# Reviewing a two-helix minibinder for Polyamine modulated factor 1

The binder covered a long, mostly helical surface of Polyamine modulated factor 1 from Sauria, where leucines, isoleucines and aromatic side chains lay among charged residues. The starting design was a 69-residue minibinder that met this surface with both of its helices. Nothing was tested in an assay: all structures and effects on binding were model predictions.

Target sequence: EIVPQKSCSSGTAAPPSNPSLEQLLDYIVDVSLRKIVEAGSYHRFAKCYSHLYKAQPELTKCVYNQLISHLQTSFREEIQDLKEEGNLSVLFKSLDELAEEEDIHSAVVPYLLKQHRFLQKAIKEKEEANSWLAEAVLAGRKRIADLQEEIRKSKEEWQAVAQEGQQIVSSLDEL

Starting binder sequence: GAEYVKEDVRGAEEMGHELIEALKERIEEIKEKNGATEEADQAISALDSLERGVDRLVRAIIELIEAAS

The two are predicted to dock like this:
């Protein structure tokens, strides 16, 4: 965002404004883990395991907490192993130093562009769904109009039959 | 019920992949501007492994949901 272009080399006391590649990785891991865990929340877990929840609610909560804690720890350990096995911290530091020399653009710009494209795609999908709903509404309105016309015609036919019946009865009374 | 949770988990998975791809694109940009080809390629390969980690986490949660159904 609005941040100093360089960390300490700009002569400011402000904290580093441009996140490093490792900081971006840590952010991505944290957001991904948080969003995935939120989708598998306790409330949703309890609904999926409703038989166990109703029978033993305290056990269900304990199982959920242990499962989520284990998954989070296992995922973070995998990420730490990845960082160590690939020397990723060293690679990111080298790449950050090269980028700092050449380009003062924030590393956030590619992230913002990806998020922008994702949102544009989501908007387009919602617009297409709205268009399909609008077509369904118009078709439903047409069907209602057709049915109303059928009802009108049936009423006219029924009234004509009733009128003929009254004329027949009136003719019989004259004899 | 379980299908809405699976849809939300898959949405979160897609967001994670998009963020990782953005980081890969930043690294590709550095590679193109500075010629740090070996470092960039190794970092991108490691990020492919991260994507597989996200997929494994998502799969574990979906399997928990399916076991309840």
């Amino acid at each position: 965002e609005i941040v100093p272009q360089k960390s300490c080399s700009s002569g400011t006391a402000a904290p580093p404004s441009n996140p490093s590649l490792e900081q971006l990785l840590d952010y991505i891991v944290d957001v991904s883990l948080r969003k995935i865990v939120e989708a598998g929340s306790y409330h949703r877990f309890a609904k999926c395991y409703s038989h166990l929840y109703k029978a033993q609610p305290e056990l269900t909560k304990c199982v959920y907490n242990q499962l989520i804690s284990h998954l989070q720890t296992s995922f973070r350990e995998e990420i730490q192993d990845l960082k160590e096995e690939g020397n990723l911290s060293v690679l990111f530091k080298s790449l950050d130093e090269l980028a700092e020399e050449e380009d003062i653009h924030s590393a956030v710009v590619p992230y913002l562009l990806k998020q922008h494209r994702f949102l544009q795609k989501a908007i387009k999908e919602k617009e297409e769904a709205n268009s399909w709903l609008a077509e369904a509404v118009l078709a439903g309105r047409k069907r209602i109009a057709d049915l109303q016309e059928e009802i009108r015609k049936s009423k006219e036919e029924w009234q004509a039959v009733a009128q003929e019946g009254q004329q027949i009865v009136s003719s019989l009374d004259e004899l | 019920g379980a299908e809405y949770v699976k849809e939300d988990v898959r949405g979160a998975e897609e967001m994670g992949h998009e963020l990782i791809e953005a980081l890969k694109e930043r690294i590709e940009e550095i590679k193109e501007k500075n010629g740090a080809t070996e470092e960039a390629d190794q970092a991108i390969s490691a990020l492919d492994s991260l994507e597989r980690g996200v997929d494994r986490l998502v799969r574990a949660i979906i399997e928990l949901i399916e076991a309840a159904s």

Each trial edited the best binder so far, called the current lead, and was compared with it. The starting design held that role first.

## Trial 1: Glu18 to Asp

Glu18, in the binder's first helix, only grazed target Phe118. With Asp there, the design was expected to be a comparable binder, and the edit was not kept. The shorter side chain brushed target Lys114 instead, suggesting that neither acid contributed much.

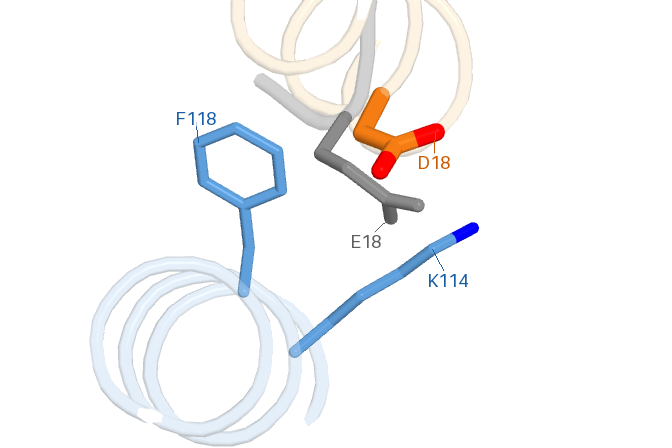
Glu18 to Asp, with the old side chain in gray, the new one in orange, and target Lys114 and Phe118 in blue. Dashes in these pictures mark polar contacts in a single prediction; a bond that most other predictions lack is treated as absent in the text.

## Trial 2: Leu19 to Arg, Asn34 to Ile, Ala46 to Leu

In the first helix, Leu19 rested against target Ile28 and Asn34 against target Leu98; in the second, Ala46 met target Leu82 and Leu88. The variant was expected to be a far weaker binder and was dropped. No reliable bound structure emerged. A charge in a nonpolar contact or crowding at position 46 could have been responsible, but the edits were not separated.

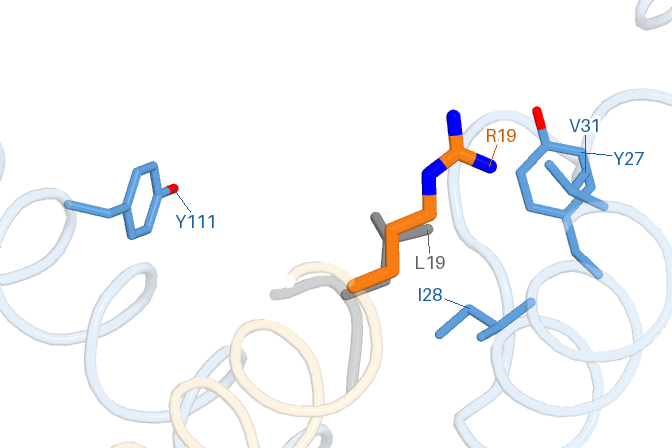
Leu19 to Arg beside target Tyr27, Ile28, Val31 and Tyr111.

## Trial 3: Asp8 to Asn, Leu19 to Ile

Asp8, early in the first helix, touched target Ala39 and formed a salt bridge with target Arg44, while Leu19 contacted target Ile28. This pair was expected to give a much weaker binder, so the current lead stayed. The variant could not be placed confidently on the target. Both edits roughly preserved size, which pointed to the lost charge, isoleucine's branching near the backbone, or both.

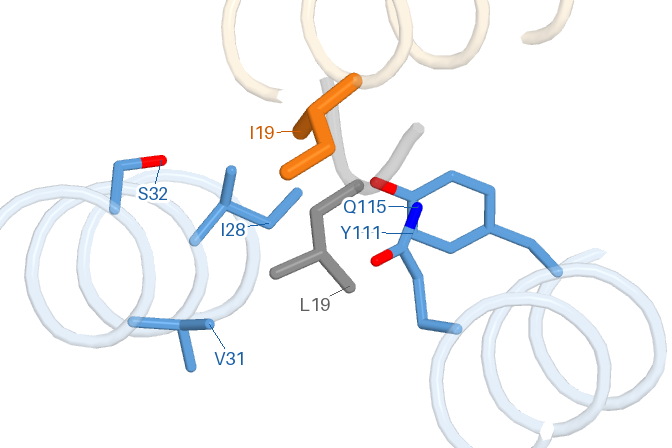
Leu19 to Ile among target Ile28, Val31, Ser32, Tyr111 and Gln115.

## Trial 4: Leu23 to Asp, Glu29 to Gln

Leu23, midway along the first helix, lay against target Leu24, Leu25 and Ile28; Glu29 had no lasting target contact. The result was expected to be a weaker binder and was set aside. Asp23 still reached target Leu24 and Ile28 but lost Leu25, and Gln29 remained uninvolved. Burying a carboxylate in this hydrophobic patch was the likelier cost.

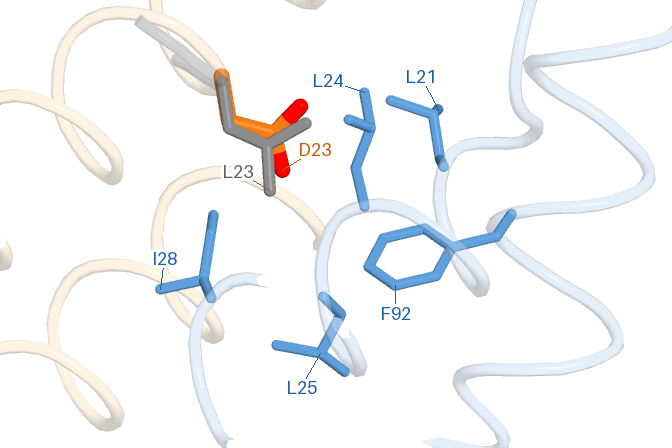
Leu23 to Asp with target Leu21, Leu24, Leu25, Ile28 and Phe92.

## Trial 5: Glu18 to Ala

Glu18, with its faint contact to target Phe118, was cut back to Ala. This design was expected to be a stronger binder and became the current lead. Ala18 only skimmed target Lys114, but binder Asp8 gained a salt bridge to target Lys126, and binder Leu23 gained packing and a backbone hydrogen bond with target Tyr111. Alanine's preference for helices may have helped; its own contacts did not explain the gain.

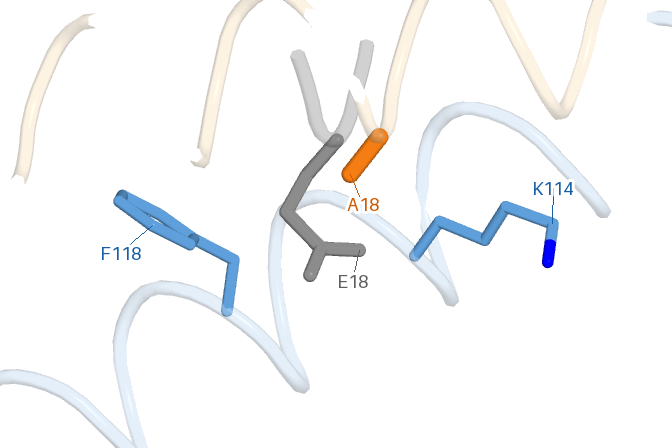
Glu18 to Ala near target Lys114 and Phe118.

## Trial 6: Glu25 to Asp, Ile27 to Gln

In the starting structure, these first-helix residues had different jobs: Glu25 paired with target Lys114, and Ile27 sat against target Leu21 and Leu95. The edited design was expected to be a far weaker binder and was discarded. Its position on the target was uncertain. A polar amide among leucines, or an acid too short for its partner, might have accounted for the loss.

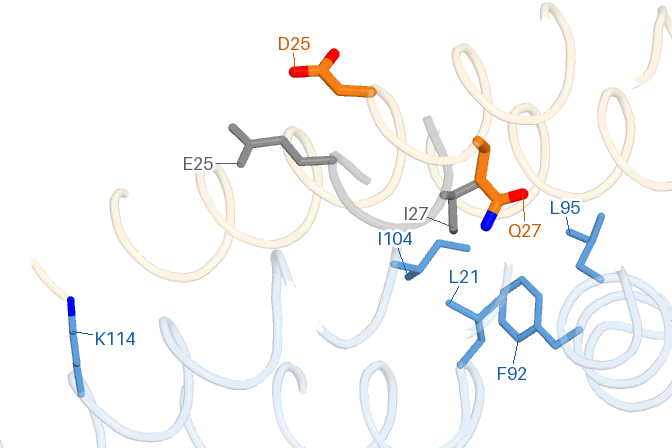
Ile27 to Gln and Glu25 to Asp with target Leu21, Phe92, Leu95 and Lys114.

## Trial 7: Gly53 to Ala

Gly53, in the second helix, scarcely reached target Phe75 and Glu78. Adding a methyl group was expected to make a stronger binder, and Ala53 joined Ala18 in the current lead. The new side chain packed against both target residues, and binder Leu57 gained packing with target Leu71. The methyl probably filled a small gap while also steadying the helix.

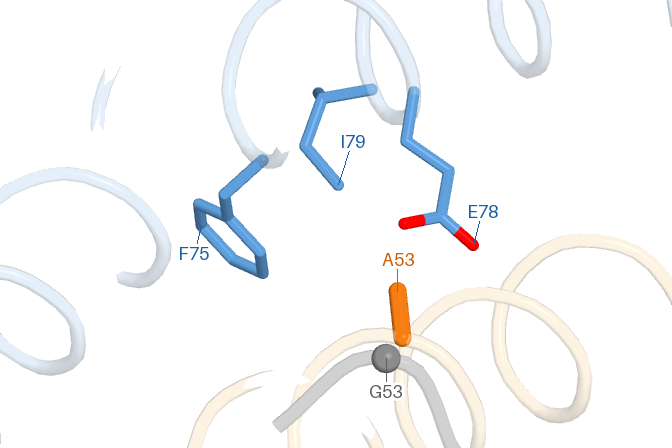
Gly53 to Ala beside target Phe75, Glu78 and Ile79.

## Trial 8: Ala40 to Leu, Ile61 to Gly, Ala67 to Leu

Along the second helix, Ala40 grazed target Leu95, Ile61 lightly touched target Ile36, Gly40, Ile68 and Leu71, and Ala67 had no regular partner. A much weaker binder was expected, and none of the edits was kept. Without a dependable model of the complex, the cause stayed open. Gly61 may have left a cavity and loosened the helix, or an added leucine may not have fitted.

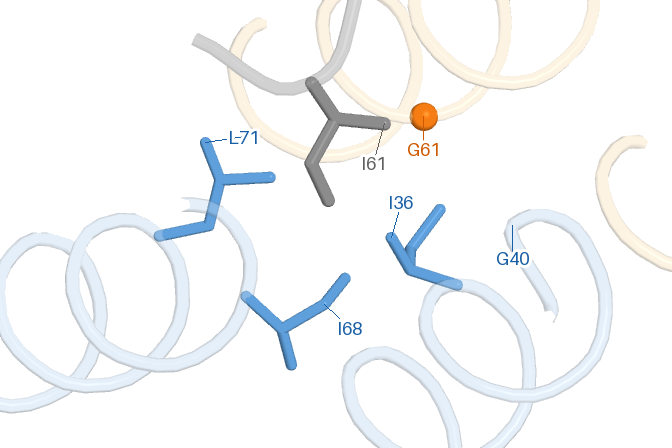
Ile61 to Gly among target Ile36, Gly40, Ile68 and Leu71.

## Trial 9: Leu19 to Ala, Ala53 to Gly

In the current lead, Leu19 contacted target Ile28 and Tyr111, and Ala53 contacted target Phe75 and Glu78. Trimming both was expected to yield a far weaker binder, which was not retained. No trustworthy binding arrangement was found. Gly53 undid the favorable edit of trial 7, and shortening Leu19 plausibly removed support from the other helix as well.

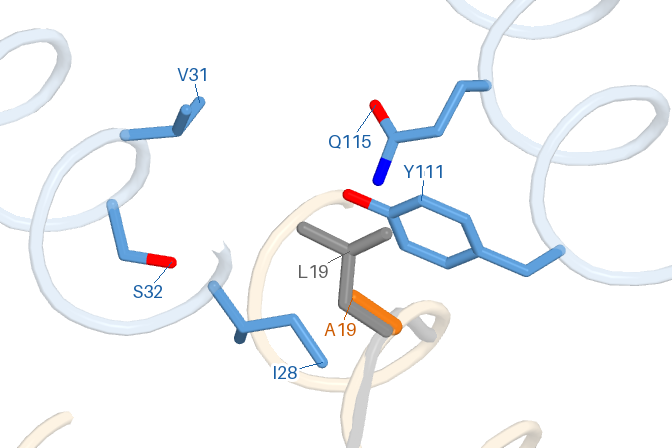
Leu19 to Ala with target Ile28, Val31, Ser32, Tyr111 and Gln115.

## Trial 10: Leu19 to Ala, Glu39 to Asp, Ala43 to Val

Leu19 leaned on target Ile28 and Tyr111. Early in the second helix, Glu39 lay against target Leu91 and Leu95, and Ala43 against target Phe92. The combination was expected to be a weaker binder, leaving the current lead unchanged.

Ala19 kept only target Ile28, Asp39 traded target Leu95 for a hydrogen bond to target Ser94, and Val43 spread across target Leu91, Phe92 and Leu95. The added contacts may have failed to offset the smaller side chain at position 19, although crowding by valine was also possible.

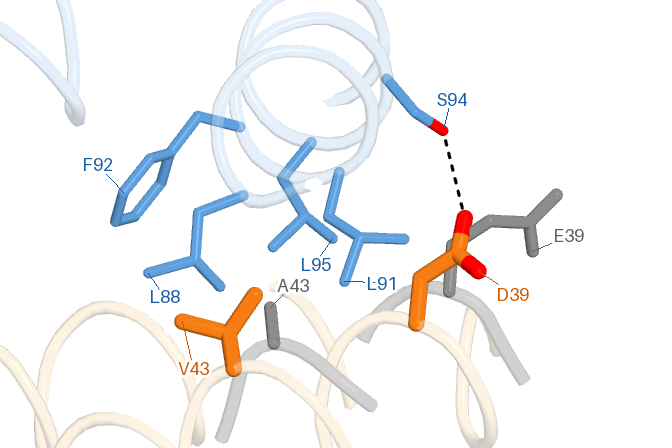
Ala43 to Val and Glu39 to Asp near target Leu91, Phe92, Ser94 and Leu95.

## Trial 11: Ala18 to Glu

Ala18, just within reach of target Lys114, was returned to Glu. The design was expected to be a similarly strong binder, and Ala18 stayed. Glu18 brushed target Phe118, while target Glu102 lost a salt bridge with binder Lys33 and gained a hydrogen bond with binder Asn34. The advantage of Ala in trial 5 did not recur with Ala53 present, so it may have depended on context.

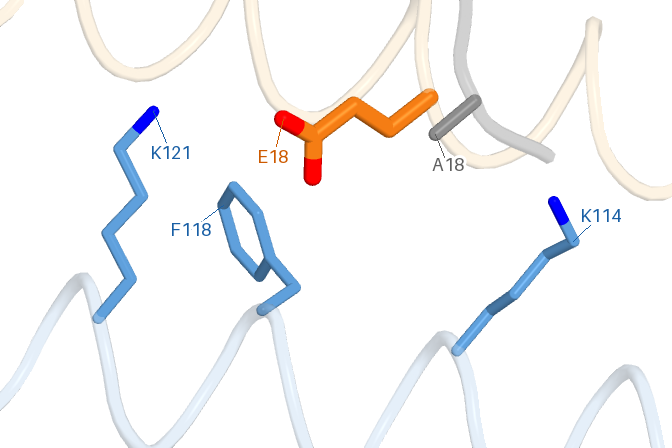
Ala18 to Glu beside target Lys114, Phe118 and Lys121.

## Trial 12: Ala18 to Lys, Glu39 to Asp, Leu64 to Ala

Ala18 skimmed target Lys114, Glu39 met target Leu91 and Leu95, and Leu64, late in the second helix, rested on target Leu67 and Ile68. The variant was expected to be neither a stronger nor a weaker binder and was not adopted.

Lys18 found no steady partner, Asp39 kept target Leu91 and hydrogen-bonded to target Ser94, and Ala64 made a backbone hydrogen bond to target Tyr49. Leucine's bulk at position 64 seemed dispensable, unless the other edits masked its loss.

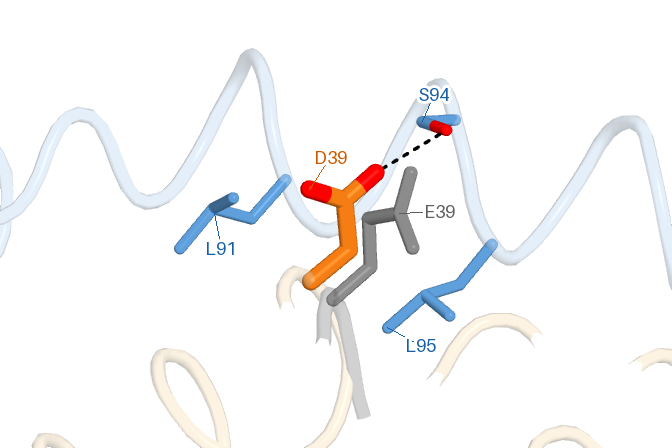
Glu39 to Asp with target Leu91, Ser94 and Leu95.

## Trial 13: Ala22 to Ser, Arg26 to Ser

On the first helix, Ala22 sat against target Tyr111 and Arg26 formed a salt bridge with target Glu102. The two serines were expected to produce a weaker binder and were dropped. Ser22 hardly reached target Tyr111, Ser26 only grazed target Ile104 and Ala107, and binder Lys33 also lost its bridge to target Glu102. Thinner packing, lost charge pairing and serine's modest helix preference could each have contributed.

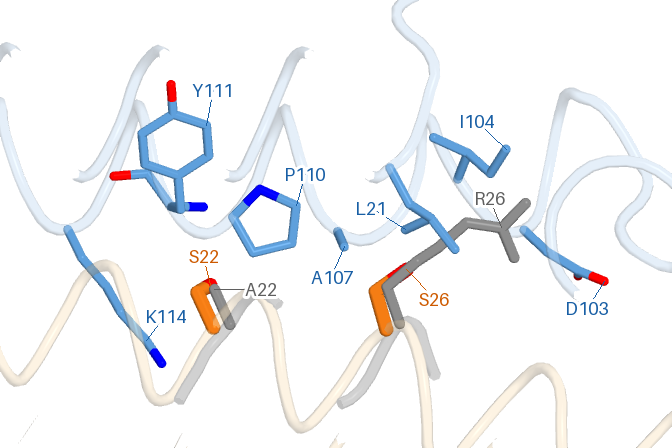
Arg26 to Ser and Ala22 to Ser near target Ile104, Ala107 and Tyr111.

## Trial 14: Val9 to Ile, Glu63 to Asp

Val9, in the first helix, touched target Ala39, whereas Glu63, in the second, made no consistent target contact. An about equally strong binder was expected, so the current lead stood. Ile9 kept the same partner and Asp63 had none. Nonpolar contacts elsewhere were both gained and lost, consistent with conservative edits that changed little overall.

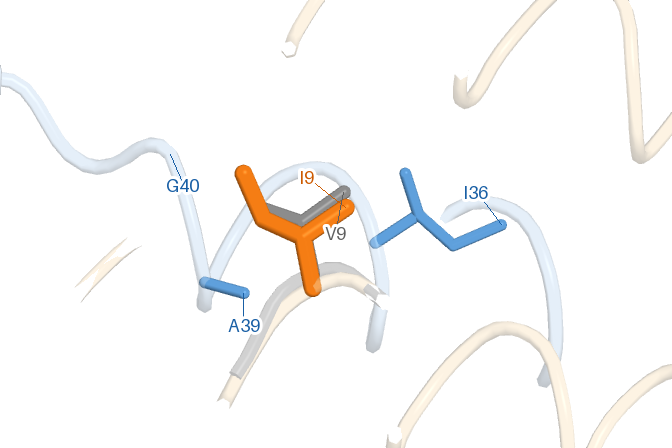
Val9 to Ile beside target Ile36, Ala39 and Gly40.

## Trial 15: Asn34 to Ser

Asn34, at the end of the first helix, lay against target Leu98. The Ser variant was expected to be a comparable binder and was not carried forward. Ser34 only brushed target Leu98 and Glu102, and binder Lys33 lost its salt bridge to the latter. New packing of binder Arg26 with target Ser106, and of binder Glu29 and Lys33 with target Ile104, may have compensated.

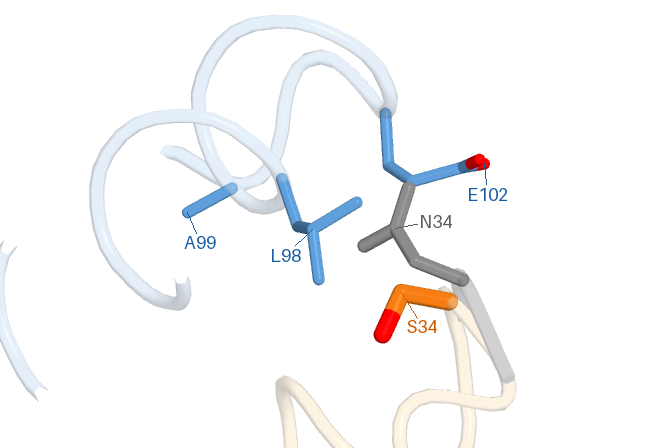
Asn34 to Ser with target Leu98, Ala99 and Glu102.

## Trial 16: Arg26 to Gln, Ile27 to Leu, Asn34 to Thr

Arg26 paired with target Glu102, Ile27 contacted target Leu21, and Asn34 contacted target Leu98. Together the edits were expected to leave the binder about as strong, and they were not kept.

Gln26 packed against target Leu21 and Ser106, hydrogen-bonding to that serine and to the backbone of target Ala107. Leu27 retained target Leu21, and Thr34 met target Leu98 and Glu102. The hydrogen bonds may have stood in for lost salt bridges, while Leu27, unlike the Gln of trial 6, kept its position nonpolar.

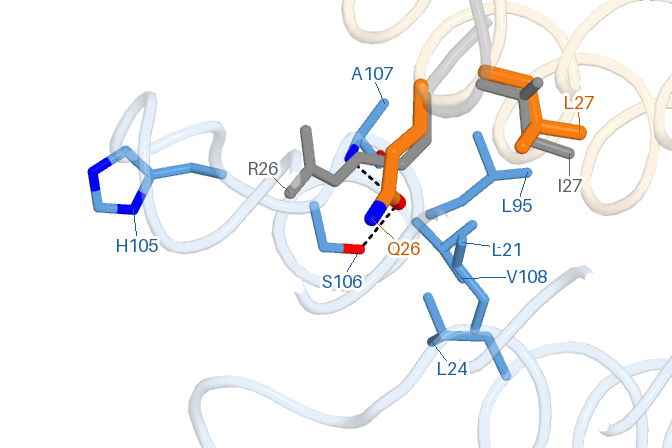
Arg26 to Gln and Ile27 to Leu among target Leu21, Leu95, Ser106 and Ala107.

## Trial 17: Met15 to Glu, Ala18 to Glu, Leu64 to Tyr

Met15, in the first helix, lay against target Lys35, Gln115 and Phe118. Ala18 grazed target Lys114, and Leu64 rested on target Leu67 and Ile68. The new design was expected to be a stronger binder, and all three edits entered the current lead.

Glu15 formed a salt bridge with target Lys35, while Glu18 had no steady contact. Tyr64 packed against target Phe45 and Leu67 and made a backbone hydrogen bond to target Tyr49. Since Glu18 alone had been neutral, the charge pair, the aromatic ring or both probably supplied the gain.

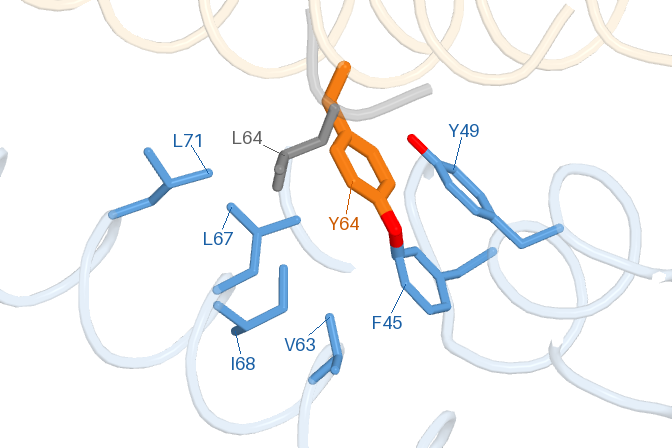
Leu64 to Tyr with target Phe45, Tyr49, Leu67 and Ile68.

## Trial 18: Val58 to Ala, Ala60 to Gly

In the second helix, Val58 contacted target Ile36 and Ala60 contacted target Leu71. Shrinking both was expected to give a stronger binder, which became the current lead. Ala58 still met target Ile36, and Gly60 only skimmed target Leu71. These contacts did not explain the gain, though less bulk may have let the helix settle more comfortably.

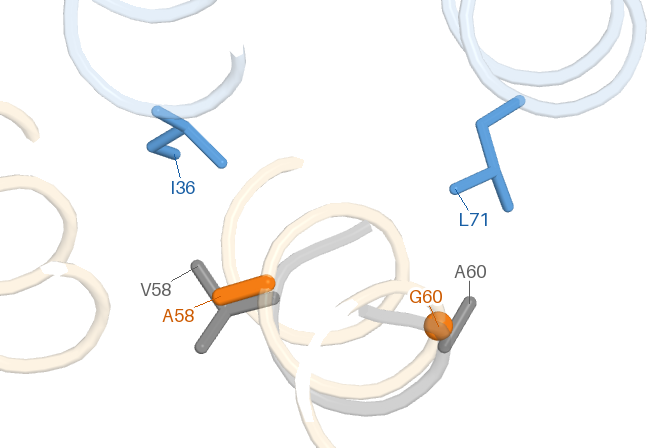
Val58 to Ala and Ala60 to Gly near target Ile36 and Leu71, with the old binder laid onto the new pose.

## The final design

The design from trial 18 was the best overall and was expected to be a far stronger binder than the start. It carried Met15 to Glu, Gly53 to Ala, Val58 to Ala, Ala60 to Gly and Leu64 to Tyr, with position 18 back at its original Glu. Its interface was predicted with confidence.

Final binder sequence: GAEYVKEDVRGAEEEGHELIEALKERIEEIKEKNGATEEADQAISALDSLERAVDRLARGIIEYIEAAS

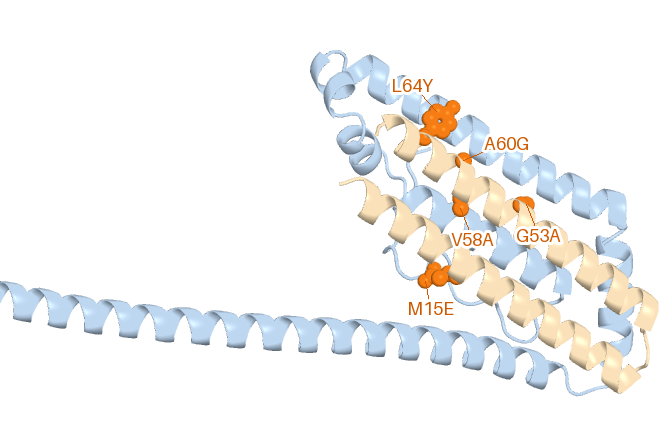
The whole final complex, with the target in pale blue, the binder in pale orange and side chains that differ from the start as orange spheres.

## What this target wants from a binder

The predictions favored a nonpolar face on both helices. On the first, binder Leu19, Leu23 and Ile27 covered target Leu21, Leu24, Leu25, Ile28 and Phe92. Every design lacking Leu19 was expected to be a weaker or far weaker binder, although each carried other edits. On the second, binder Ala53, Val54, Leu57 and Ile61 covered target Phe75, Leu71 and Ile36. Ala over Gly at position 53 was the clearest single preference, and smaller residues at 58 and 60 were favored as a pair.

Around this core, the best model paired binder Asp8 with target Arg44, binder Glu15 with target Lys35, and binder Arg56 with target Glu78. Glu15 and the aromatic Tyr64 were favored in combination, while Arg56 was never varied. Binder positions 18 and 34 tolerated several side chains.

The predictions argued against charged or polar residues at binder positions 19, 23 and 27. They also disfavored designs that neutralized Asp8, stripped Ile61 to Gly, put Leu at 40 or 46, or placed serines at both 22 and 26. All of these warnings came from combined edits, so the cost of each alone remained uncertain.